Target, cytochrome c from Pseudomonadota: MRRSLWQATACILGLGLGLSGANANADGTRMPAKVLPSYTAECAACHTAYPPGMLPAKSWQRVMKGLDQHYGSDASLDAKTVAEIGQWLQTHAGTYKRVAEEPPQDRLTKSVWFERKHRKIEPAVWQLPSVKSAANCAACHTGTEQGLFDDDHLKRPTGLSARQSRAWND

Starting design, an 86-residue minibinder: ELTAAQRFREALRAEGFSGPHQIAAYEHFRNNPDERRRFLRKNGFSEDEEEQLAENMERALEAYRESGRSDYPGEEEFARRRRRRR

Co-folded model of the target and the binder:
């Protein structure tokens, strides 16, 4: 009797805990609650530190192996730091739906999920002086420094036509 | 084996500038090329390495601006330290 009630209570606790944990990490695009300090120190100097769930594990492996030619810049690190960051990225890499598909050249903005999420943004918008590139998440997302990329944290960049502005409706 | 860019970032780290604060040094050196040359020579970089680093710094600054950032945290501190070390 006491044993059975304790087991039933454990099931209820498991449900509550499981739901909270699952919701927090469901799509993998949110920054982990605890971020490796070396990732922030080394990978956010020139751009926002992207949530590791935005690329699959193999893409991160190639990024970390190619730091000496990191998209036109030499971002090389010592072997110990590369291994530390690489292992952390492997643990937090994206596995959710279309994030698992490796993008061309491991570019986040060329992934299937990115193109699908931004399909209403016409290409000319990326070229606005207020935006400059599709990789400038902060032009449209107000919480990028906090790892927030949801619809509650959006803004319109300056220079949109009325037609272009409709992508921000609803 | 360390690349020139890695050795340069270590030299900045020895001055107390790491991560996002390294971009402040890049902006300062872009605007002060004679000071950049003196810093690199003092830290043992060759002329070929100076040219490579100048190009690397320009690429990093371009990425920084394209990411939507327009402030350079610690640039005033970096510039102040350069004045005191003259």
């Amino acid at each position: 009797m006491r044993r059975s009630l304790w087991q039933a209570t454990a099931c209820i606790l498991g449900l509550g805990l499981g739901l909270s944990g699952a919701n927090a990490n469901a799509d993998g695009t949110r920054m982990p609650a605890k971020v490796l300090p070396s990732y922030t120190a080394e990978c956010a100097a020139c751009h926002t530190a992207y949530p590791p769930g935005m690329l699959p594990a193999k893409s991160w492996q190639r990024v970390m192996k190619g730091l000496d030619q990191h998209y036109g810049s030499d971002a090389s690190l010592d072997a110990k730091t590369v291994a530390e960051i690489g292992q952390w990225l492997q643990t937090h890499a994206g596995t959710y739906k279309r994030v698992a598909e490796e993008p061309p050249q491991d570019r986040l903005t060329k992934s299937v999920w990115f193109e699908r999420k931004h399909r209403k943004i016409e290409p000319a918008v990326w070229q606005l002086p207020s935006v400059k590139s599709a990789a400038n998440c902060a032009a449209c997302h107000t919480g990028t420094e906090q790892g927030l990329f949801d619809d509650d944290h959006l803004k319109r960049p300056t220079g949109l036509s009325a037609r272009q502005s409709r992508a921000w409706n609803d | 084996e360390l690349t020139a860019a890695q050795r340069f970032r270590e030299a900045l780290r020895a001055e107390g500038f790491s991560g996002p604060h390294q971009i402040a040094a890049y902006e300062h050196f872009r605007n002060n090329p004679d000071e950049r040359r003196r810093f690199l020579r003092k830290n043992g970089f060759s002329e070929d390495e100076e040219e490579q680093l100048a190009e690397n710094m320009e690429r990093a600054l371009e990425a920084y601006r394209e990411s939507g950032r327009s402030d350079y945290p610690g640039e005033e501190e970096f510039a102040r330290r350069r004045r005191r070390r003259r």

The target site combines a helical stretch around Ala41 and Glu42 with loops spanning Ala44 to His47, Gly72 to Asp78, and the neighbourhood of Ser133. All structures and binding outcomes here are computed predictions, not measurements.

## Variant 1

Binder Arg9 hydrogen-bonds to the backbone of target Asp74 and Ser76 and rests against Ala75; binder Arg69 grazes target Ala44 and Glu145. How does predicted affinity change with p.Arg9Asp and p.Arg69Met?

Result: It falls sharply. No reliable pose emerges. Aspartate may be repelled by target Asp74, but the two substitutions are not separated.

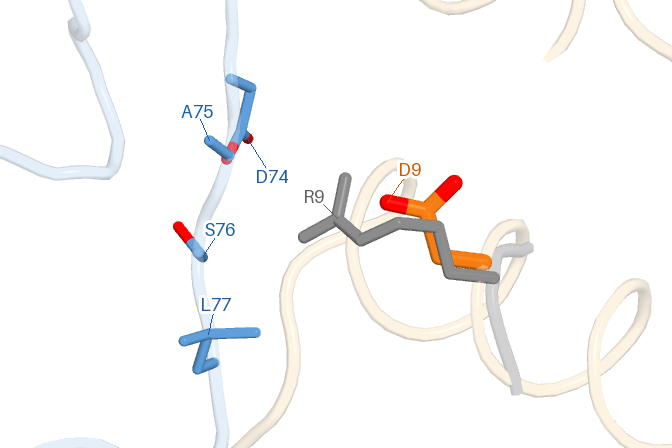
p.Arg9Asp overlaid on the reference pose, with the old side chain gray, the new orange, and target Asp74 to Leu77 blue. In every panel, a dashed line is a polar contact in that particular model; only those that persist from model to model count as bonds in the text.

## Variant 2

The starting design remains the reference, meaning the best so far. Its Arg9 holds the target's Asp74 loop, and its Arg13 forms a salt bridge with target Glu42. Is p.Arg9Tyr with p.Arg13Leu enhancing, neutral or detrimental?

Result: Strongly detrimental to predicted affinity. The binder cannot be placed confidently. Removing two positive charges probably suits this acidic surface poorly.

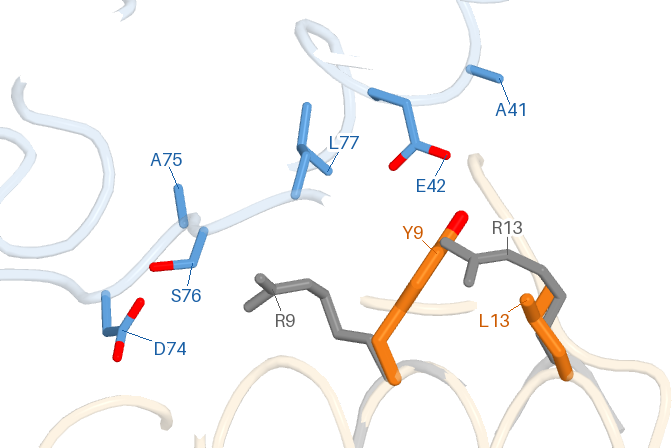
p.Arg9Tyr and p.Arg13Leu overlaid on the reference pose, near target Glu42 and Asp74.

## Variant 3

What is the impact of p.Arg9Gln alone, replacing the arginine that bonds to the target loop's backbone?

Result: Very negative for predicted binding. Again the pose is uncertain. Glutamine can donate hydrogen bonds too, so arginine's reach, charge or broad guanidinium group likely matters.

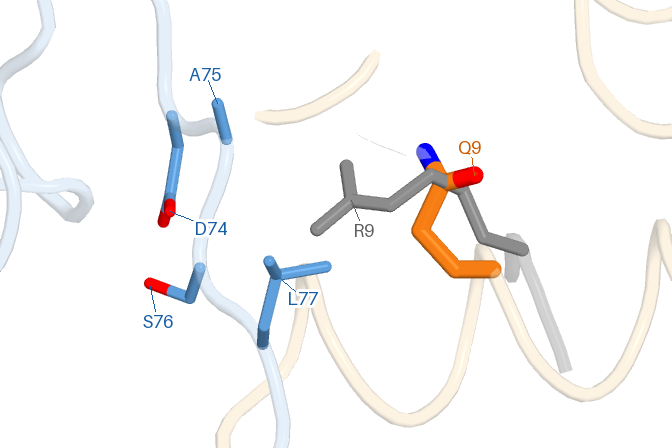
p.Arg9Gln beside target Asp74 to Leu77.

## Variant 4

Binder Gln6 lies against target Ser76 and Leu77. Binder Tyr64 meets target Cys46 through packing and a backbone hydrogen bond, while binder Asp48 has no lasting contact. Do p.Gln6Leu, p.Asp48Glu and p.Tyr64His strengthen binding?

Result: Yes, predicted binding strengthens, and this becomes the reference. Leu6 keeps the same neighbours, plausibly suiting the hydrophobic target Leu77 better, and His64 bonds to the target Cys46 backbone. Binder Ile23 also gains contact with Cys46. No substitution can be credited individually.

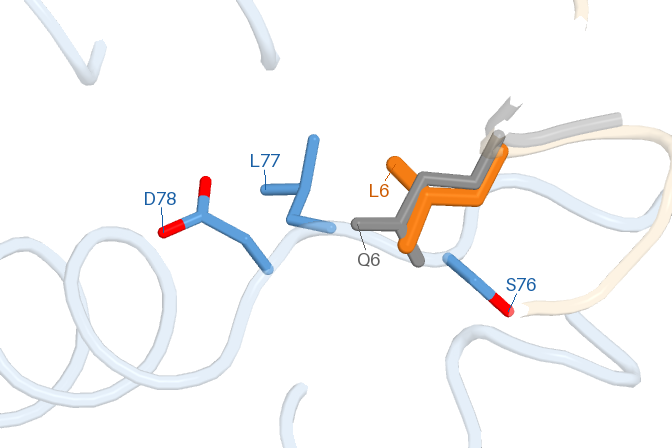
p.Gln6Leu beside target Ser76, Leu77 and Asp78.

## Variant 5

Binder Pro20 skims target Ala44 and Ala45, and binder Arg69 now hydrogen-bonds to target Thr48. Binder Tyr72 bonds to the backbone of target Ala44 and His47 and leans on Ala44 and Cys46. Are p.Pro20Val, p.Arg69Ser and p.Tyr72Met bad news?

Result: Yes, modelled binding weakens. Losing the tyrosine hydroxyl and arginine's reach may contribute, though there is no dependable pose to check.

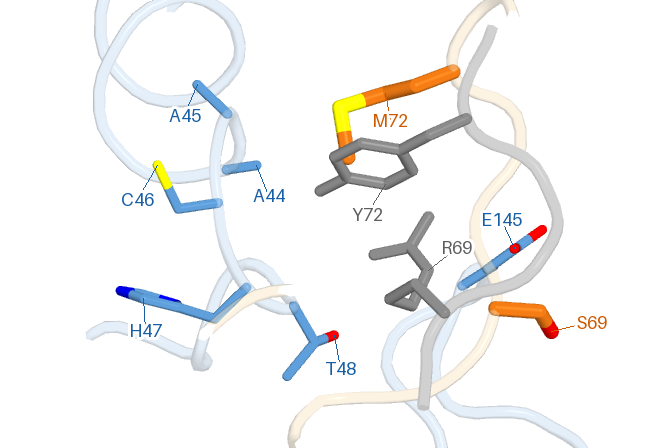
p.Tyr72Met and p.Arg69Ser near target Ala44 to Thr48.

## Variant 6

Binder Arg13 pairs with target Glu42, binder Tyr72 holds the target's Ala44 loop, and binder His28 has no stable partner. What happens to predicted affinity with p.Arg13Lys, p.His28Tyr and p.Tyr72Phe?

Result: It holds about steady, and the reference stays. The pose shifts: Lys13 pairs with target Asp74, while Tyr28 and Phe72 make no lasting contact. The new arrangement may offset the lost bonds.

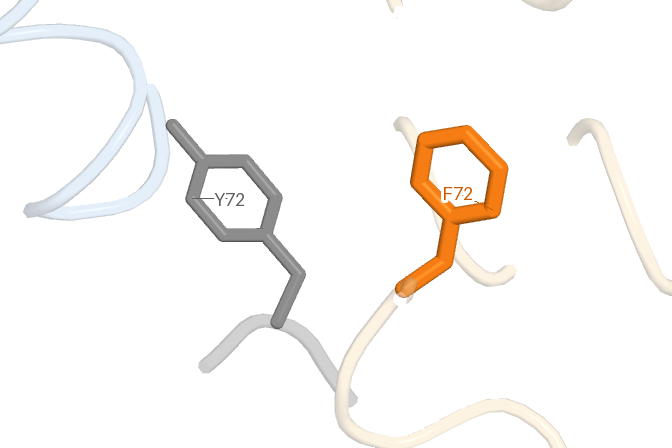
p.Tyr72Phe, with the old binder overlaid on the new pose.

## Variant 7

Binder Pro20, in helix 2, only brushes target Ala44 and Ala45. How would you classify p.Pro20Phe?

Result: Enhancing for predicted affinity, so it joins the reference. Phe20 packs against target Ala41 and Ala44 and makes a backbone hydrogen bond with Ala41. Both the larger hydrophobic surface and the backbone NH, which proline lacks, plausibly help. Binder Ser18 and Arg9 gain bonds to the same target helix, although some bonds to the target loops disappear.

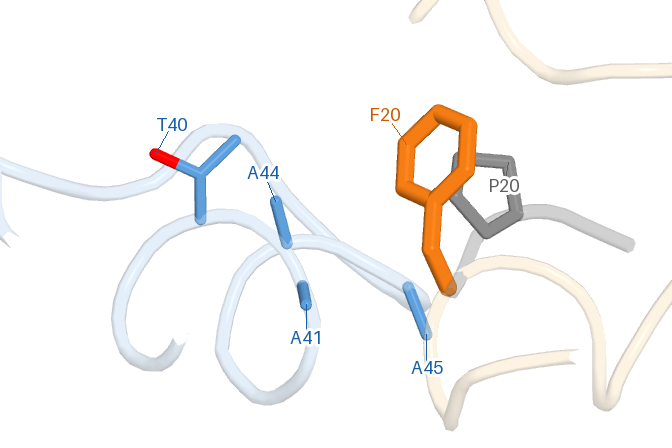
p.Pro20Phe beside target Ala41 and Ala44.

## Variant 8

Binder Ala60 and Ala63 lightly touch target Cys46, and Ala60 also grazes target Ser73. What impact do p.Ala60Leu and p.Ala63Ser have?

Result: Negative for predicted binding. Leu60 now packs against both target residues and Ser63 stays marginal, but binder Arg9 loses backbone bonds to target Glu42 and Ala75. Added bulk may nudge the binder off better contacts.

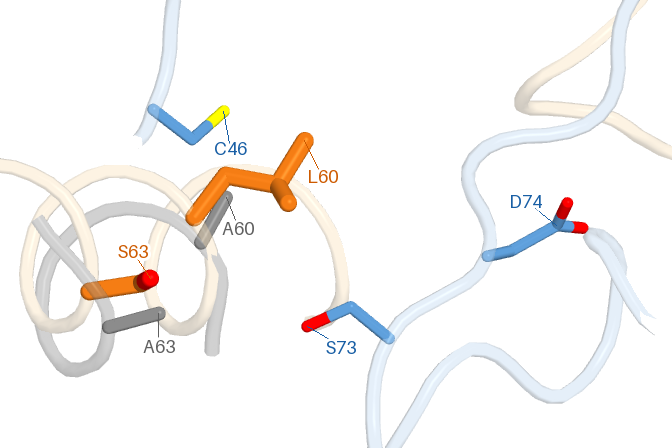
p.Ala60Leu and p.Ala63Ser near target Cys46 and Ser73.

## Variant 9

Binder Glu49 and Glu51, in helix 4, have no persistent target contact. Do p.Glu49Asp and p.Glu51Arg strengthen binding?

Result: Yes, computed binding improves, and both are carried forward. Neither new residue engages the target, though binder Pro73 now meets target Ala45. The contacts offer little explanation; less negative charge might help near an acidic site.

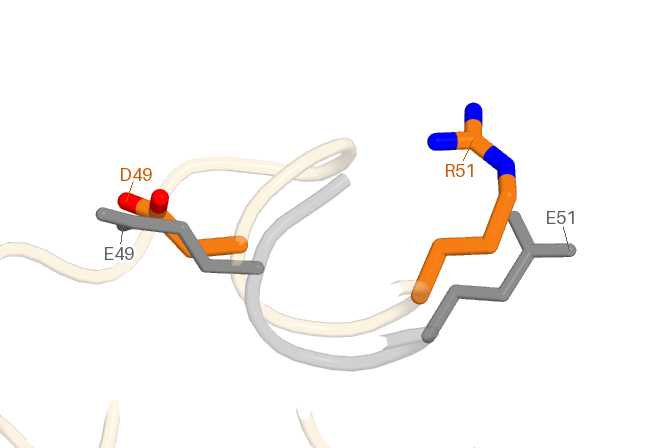
p.Glu49Asp and p.Glu51Arg, with no target residue near enough to draw.

## Variant 10

Binder Asn56 rests on target Asp74 and bonds to its backbone; binder Gly68 skims target Asn136. Do p.Asn56Glu and p.Gly68Pro spell trouble?

Result: Yes, predicted binding is much weaker. Glu56 keeps the bond and Pro68 stays peripheral, but binder Ser18 and Phe20 lose contacts with target Ala41 and Ala44, respectively. Charge repulsion from Asp74 or a stiffened binder loop could be responsible.

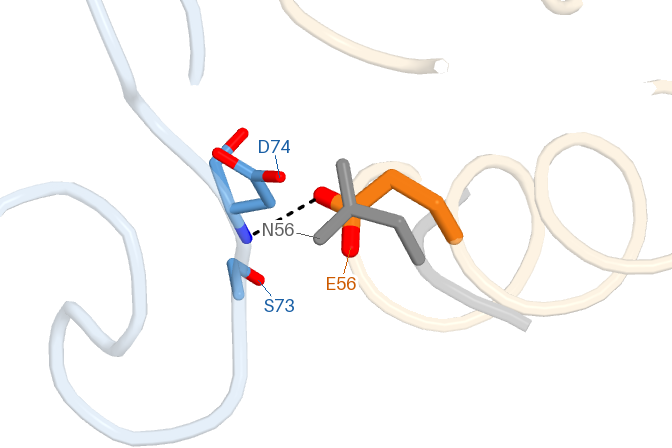
p.Asn56Glu beside target Ser73 and Asp74.

## Variant 11

Binder Arg9 now links target Glu42, by a salt bridge, to the backbone of Ala75 and Ser76. Binder Phe20 covers target Ala41 and Ala44, and binder Asn56 holds target Asp74. How does predicted affinity respond to p.Arg9Lys, p.Phe20Thr and p.Asn56Met?

Result: It drops steeply, leaving no trustworthy pose. Lysine preserves the charge, but losing the guanidinium, ring and amide together probably costs too much.

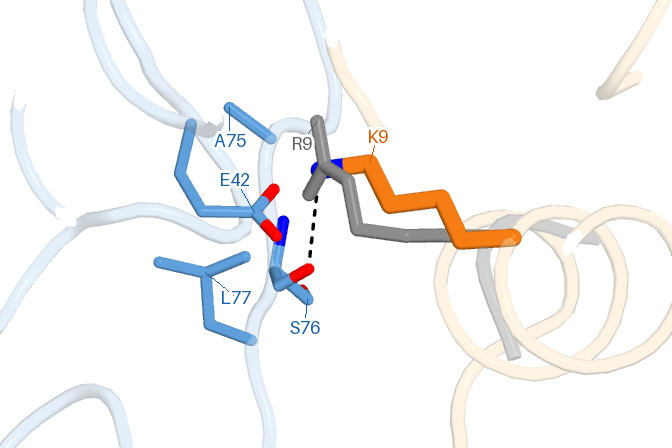
p.Arg9Lys near target Glu42 and Ala75 to Leu77.

## Variant 12

Binder Ala5, in helix 1, sits against target Asp74. Is p.Ala5Val enhancing, neutral or detrimental?

Result: Severely detrimental to modelled affinity. Val5 still touches Asp74, but binder Ser18 leaves target Ala41 and binder Phe20 leaves target Ala44. The branched side chain may act as a wedge, disturbing distant contacts.

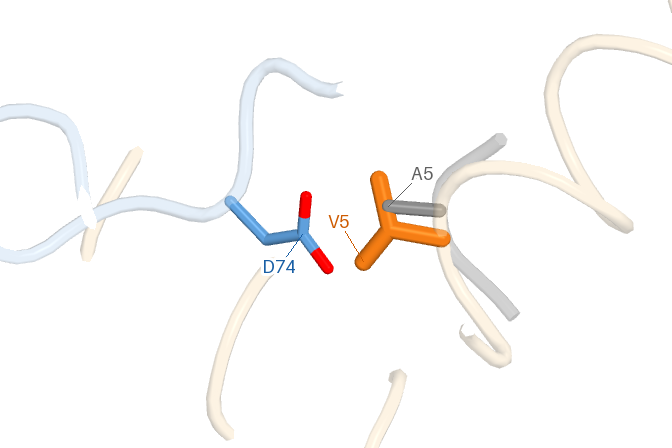
p.Ala5Val beside target Asp74.

## Variant 13

Binder Gln22, in helix 2, just reaches target Ala45. How would you describe the impact of p.Gln22Tyr?

Result: Strongly negative for expected binding. Tyr22 bonds to the backbone of target Asp74 in a different pose, apparently a poor exchange for the earlier arrangement.

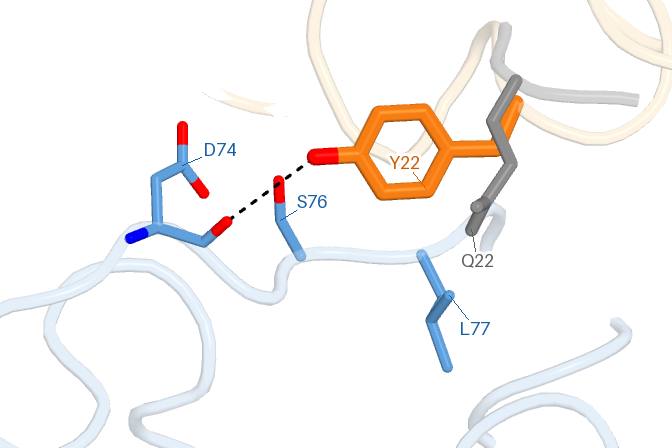
p.Gln22Tyr near target Asp74, Ser76 and Leu77, with the old binder overlaid on the new pose.

## Variant 14

Binder His21, also in helix 2, has no consistent target partner. Does p.His21Phe tighten binding?

Result: No, predicted binding weakens. Phe21 finds no partner either. Binder Pro73 leaves target Ala45 while neighbouring loop residues gain contacts, and binder Asp71 approaches the like-charged target Glu145. The cause remains unclear.

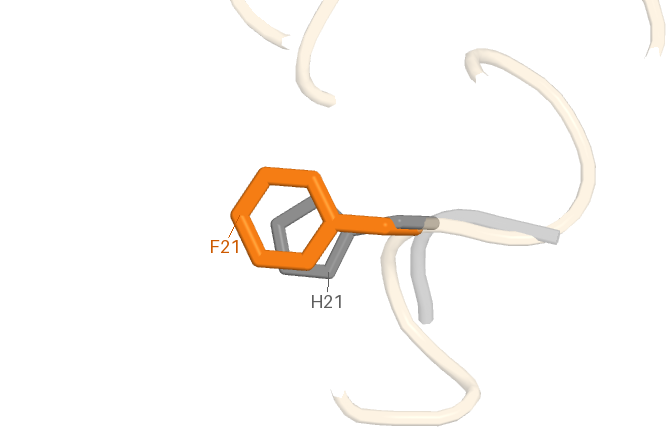
p.His21Phe, with no target residue near enough to draw.

## Variant 15

Binder Phe20 covers target Ala41 and Ala44, binder Arg59 bonds to the target Gly72 backbone, and binder Pro73 touches target Ala45. Are p.Phe20Pro, p.Arg59Lys and p.Pro73Ala bad news?

Result: Yes, predicted binding suffers greatly. Lys59 preserves its contacts, but Pro20 loses the Ala41 bond and Ala73 disengages. This fits the earlier gain from phenylalanine, though the other substitutions may contribute.

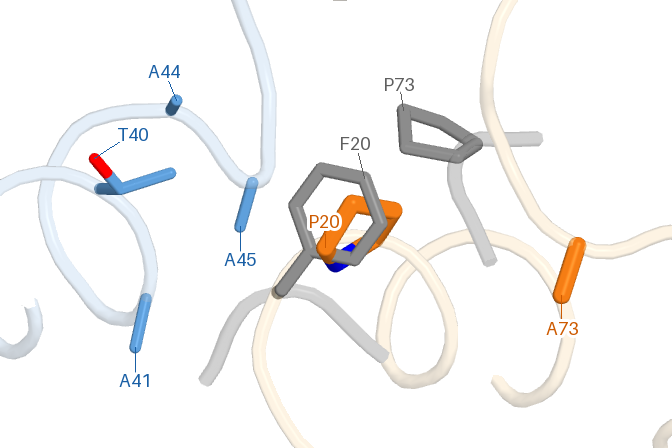
p.Phe20Pro and p.Pro73Ala near target Ala41, Ala44 and Ala45.

## Variant 16

Binder Phe20 offers target Ala41 both packing and a backbone bond, while binder His64 now only grazes target Ala45 and Cys46. Where does predicted affinity go with p.Phe20Arg and p.His64Asn?

Result: It falls. Arg20 keeps the Ala41 contacts but loses target Ala44, and Asn64 remains marginal. The ring may matter beyond the backbone bond, although its effect is not isolated.

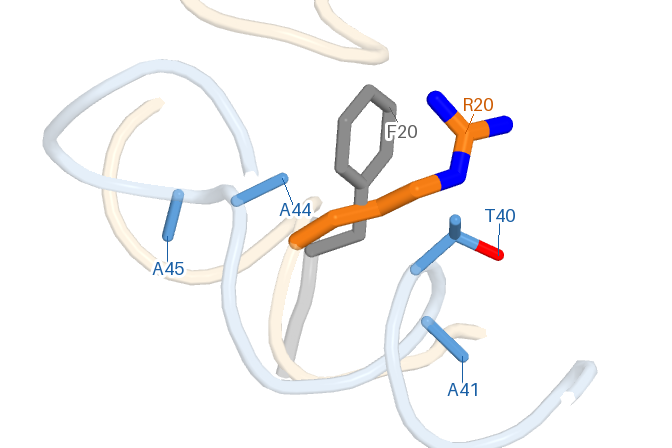
p.Phe20Arg beside target Ala41 and Ala44.

## Variant 17

Binder Leu6 lies on target Ser76 and Leu77, while binder Arg9 links that loop to target Glu42. How would you classify p.Leu6Tyr with p.Arg9Asn?

Result: Highly detrimental to predicted affinity. Tyr6 extends its packing to target Asp78, but Asn9 scarcely reaches target Ser76. Asparagine is probably too short to replace arginine's network.

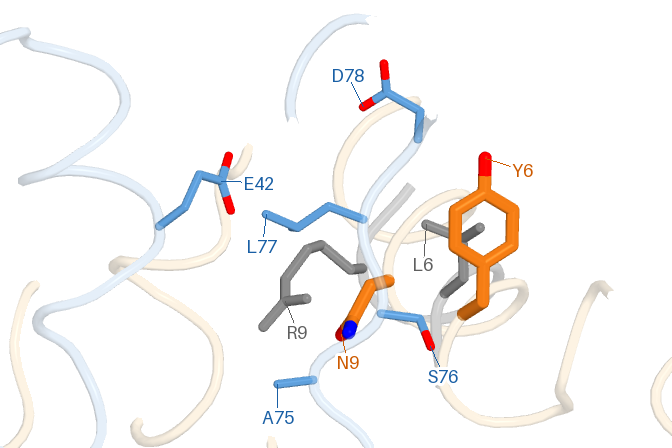
p.Leu6Tyr and p.Arg9Asn near target Glu42 and Ala75 to Asp78.

## The final design

Variant 9 is the overall best: ELTAALRFREALRAEGFSGFHQIAAYEHFRNNPDERRRFLRKNGFSEEDERQLAENMERALEAHRESGRSDYPGEEEFARRRRRRR

It carries p.Gln6Leu, p.Pro20Phe, p.Asp48Glu, p.Glu49Asp, p.Glu51Arg and p.Tyr64His. It is predicted to bind far better than the start, with a confidently modelled interface.

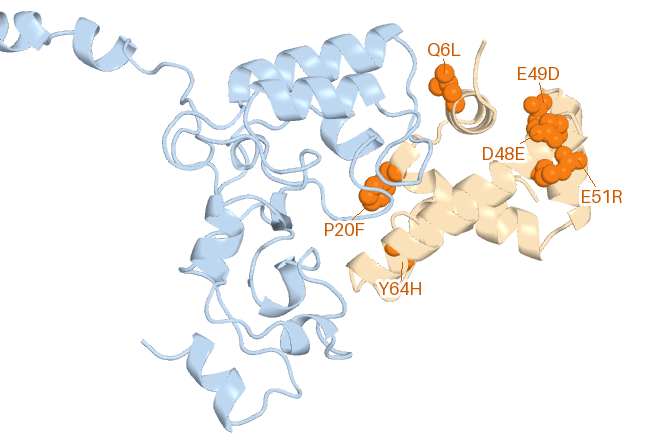
The final complex, with the target pale blue, the binder pale orange, and side chains that differ from the start as orange spheres.

## What this target wants

The predictions favour arginine at binder position 9, joining target Glu42 to the Ala75 and Ser76 backbone. Every variant replacing it fares far worse, though only glutamine is tested alone. They also favour phenylalanine at binder position 20, over target Ala41 and Ala44, and a small alanine at binder position 5, against target Asp74.

Combined substitutions give weaker support to binder Leu6 against target Leu77, neutral Asn56 beside target Asp74, and less negative charge on binder helix 4. Binder Arg13 pairs with target Glu42, but lysine is tolerated there in one combination.

The predictions discourage placing acids beside target Asp74, introducing phenylalanine at binder position 21 or tyrosine at 22, and possibly adding bulk at 60. A new contact seems worthwhile chiefly when the binder keeps its hold on both the target's Ala41 helix and its Asp74 loop.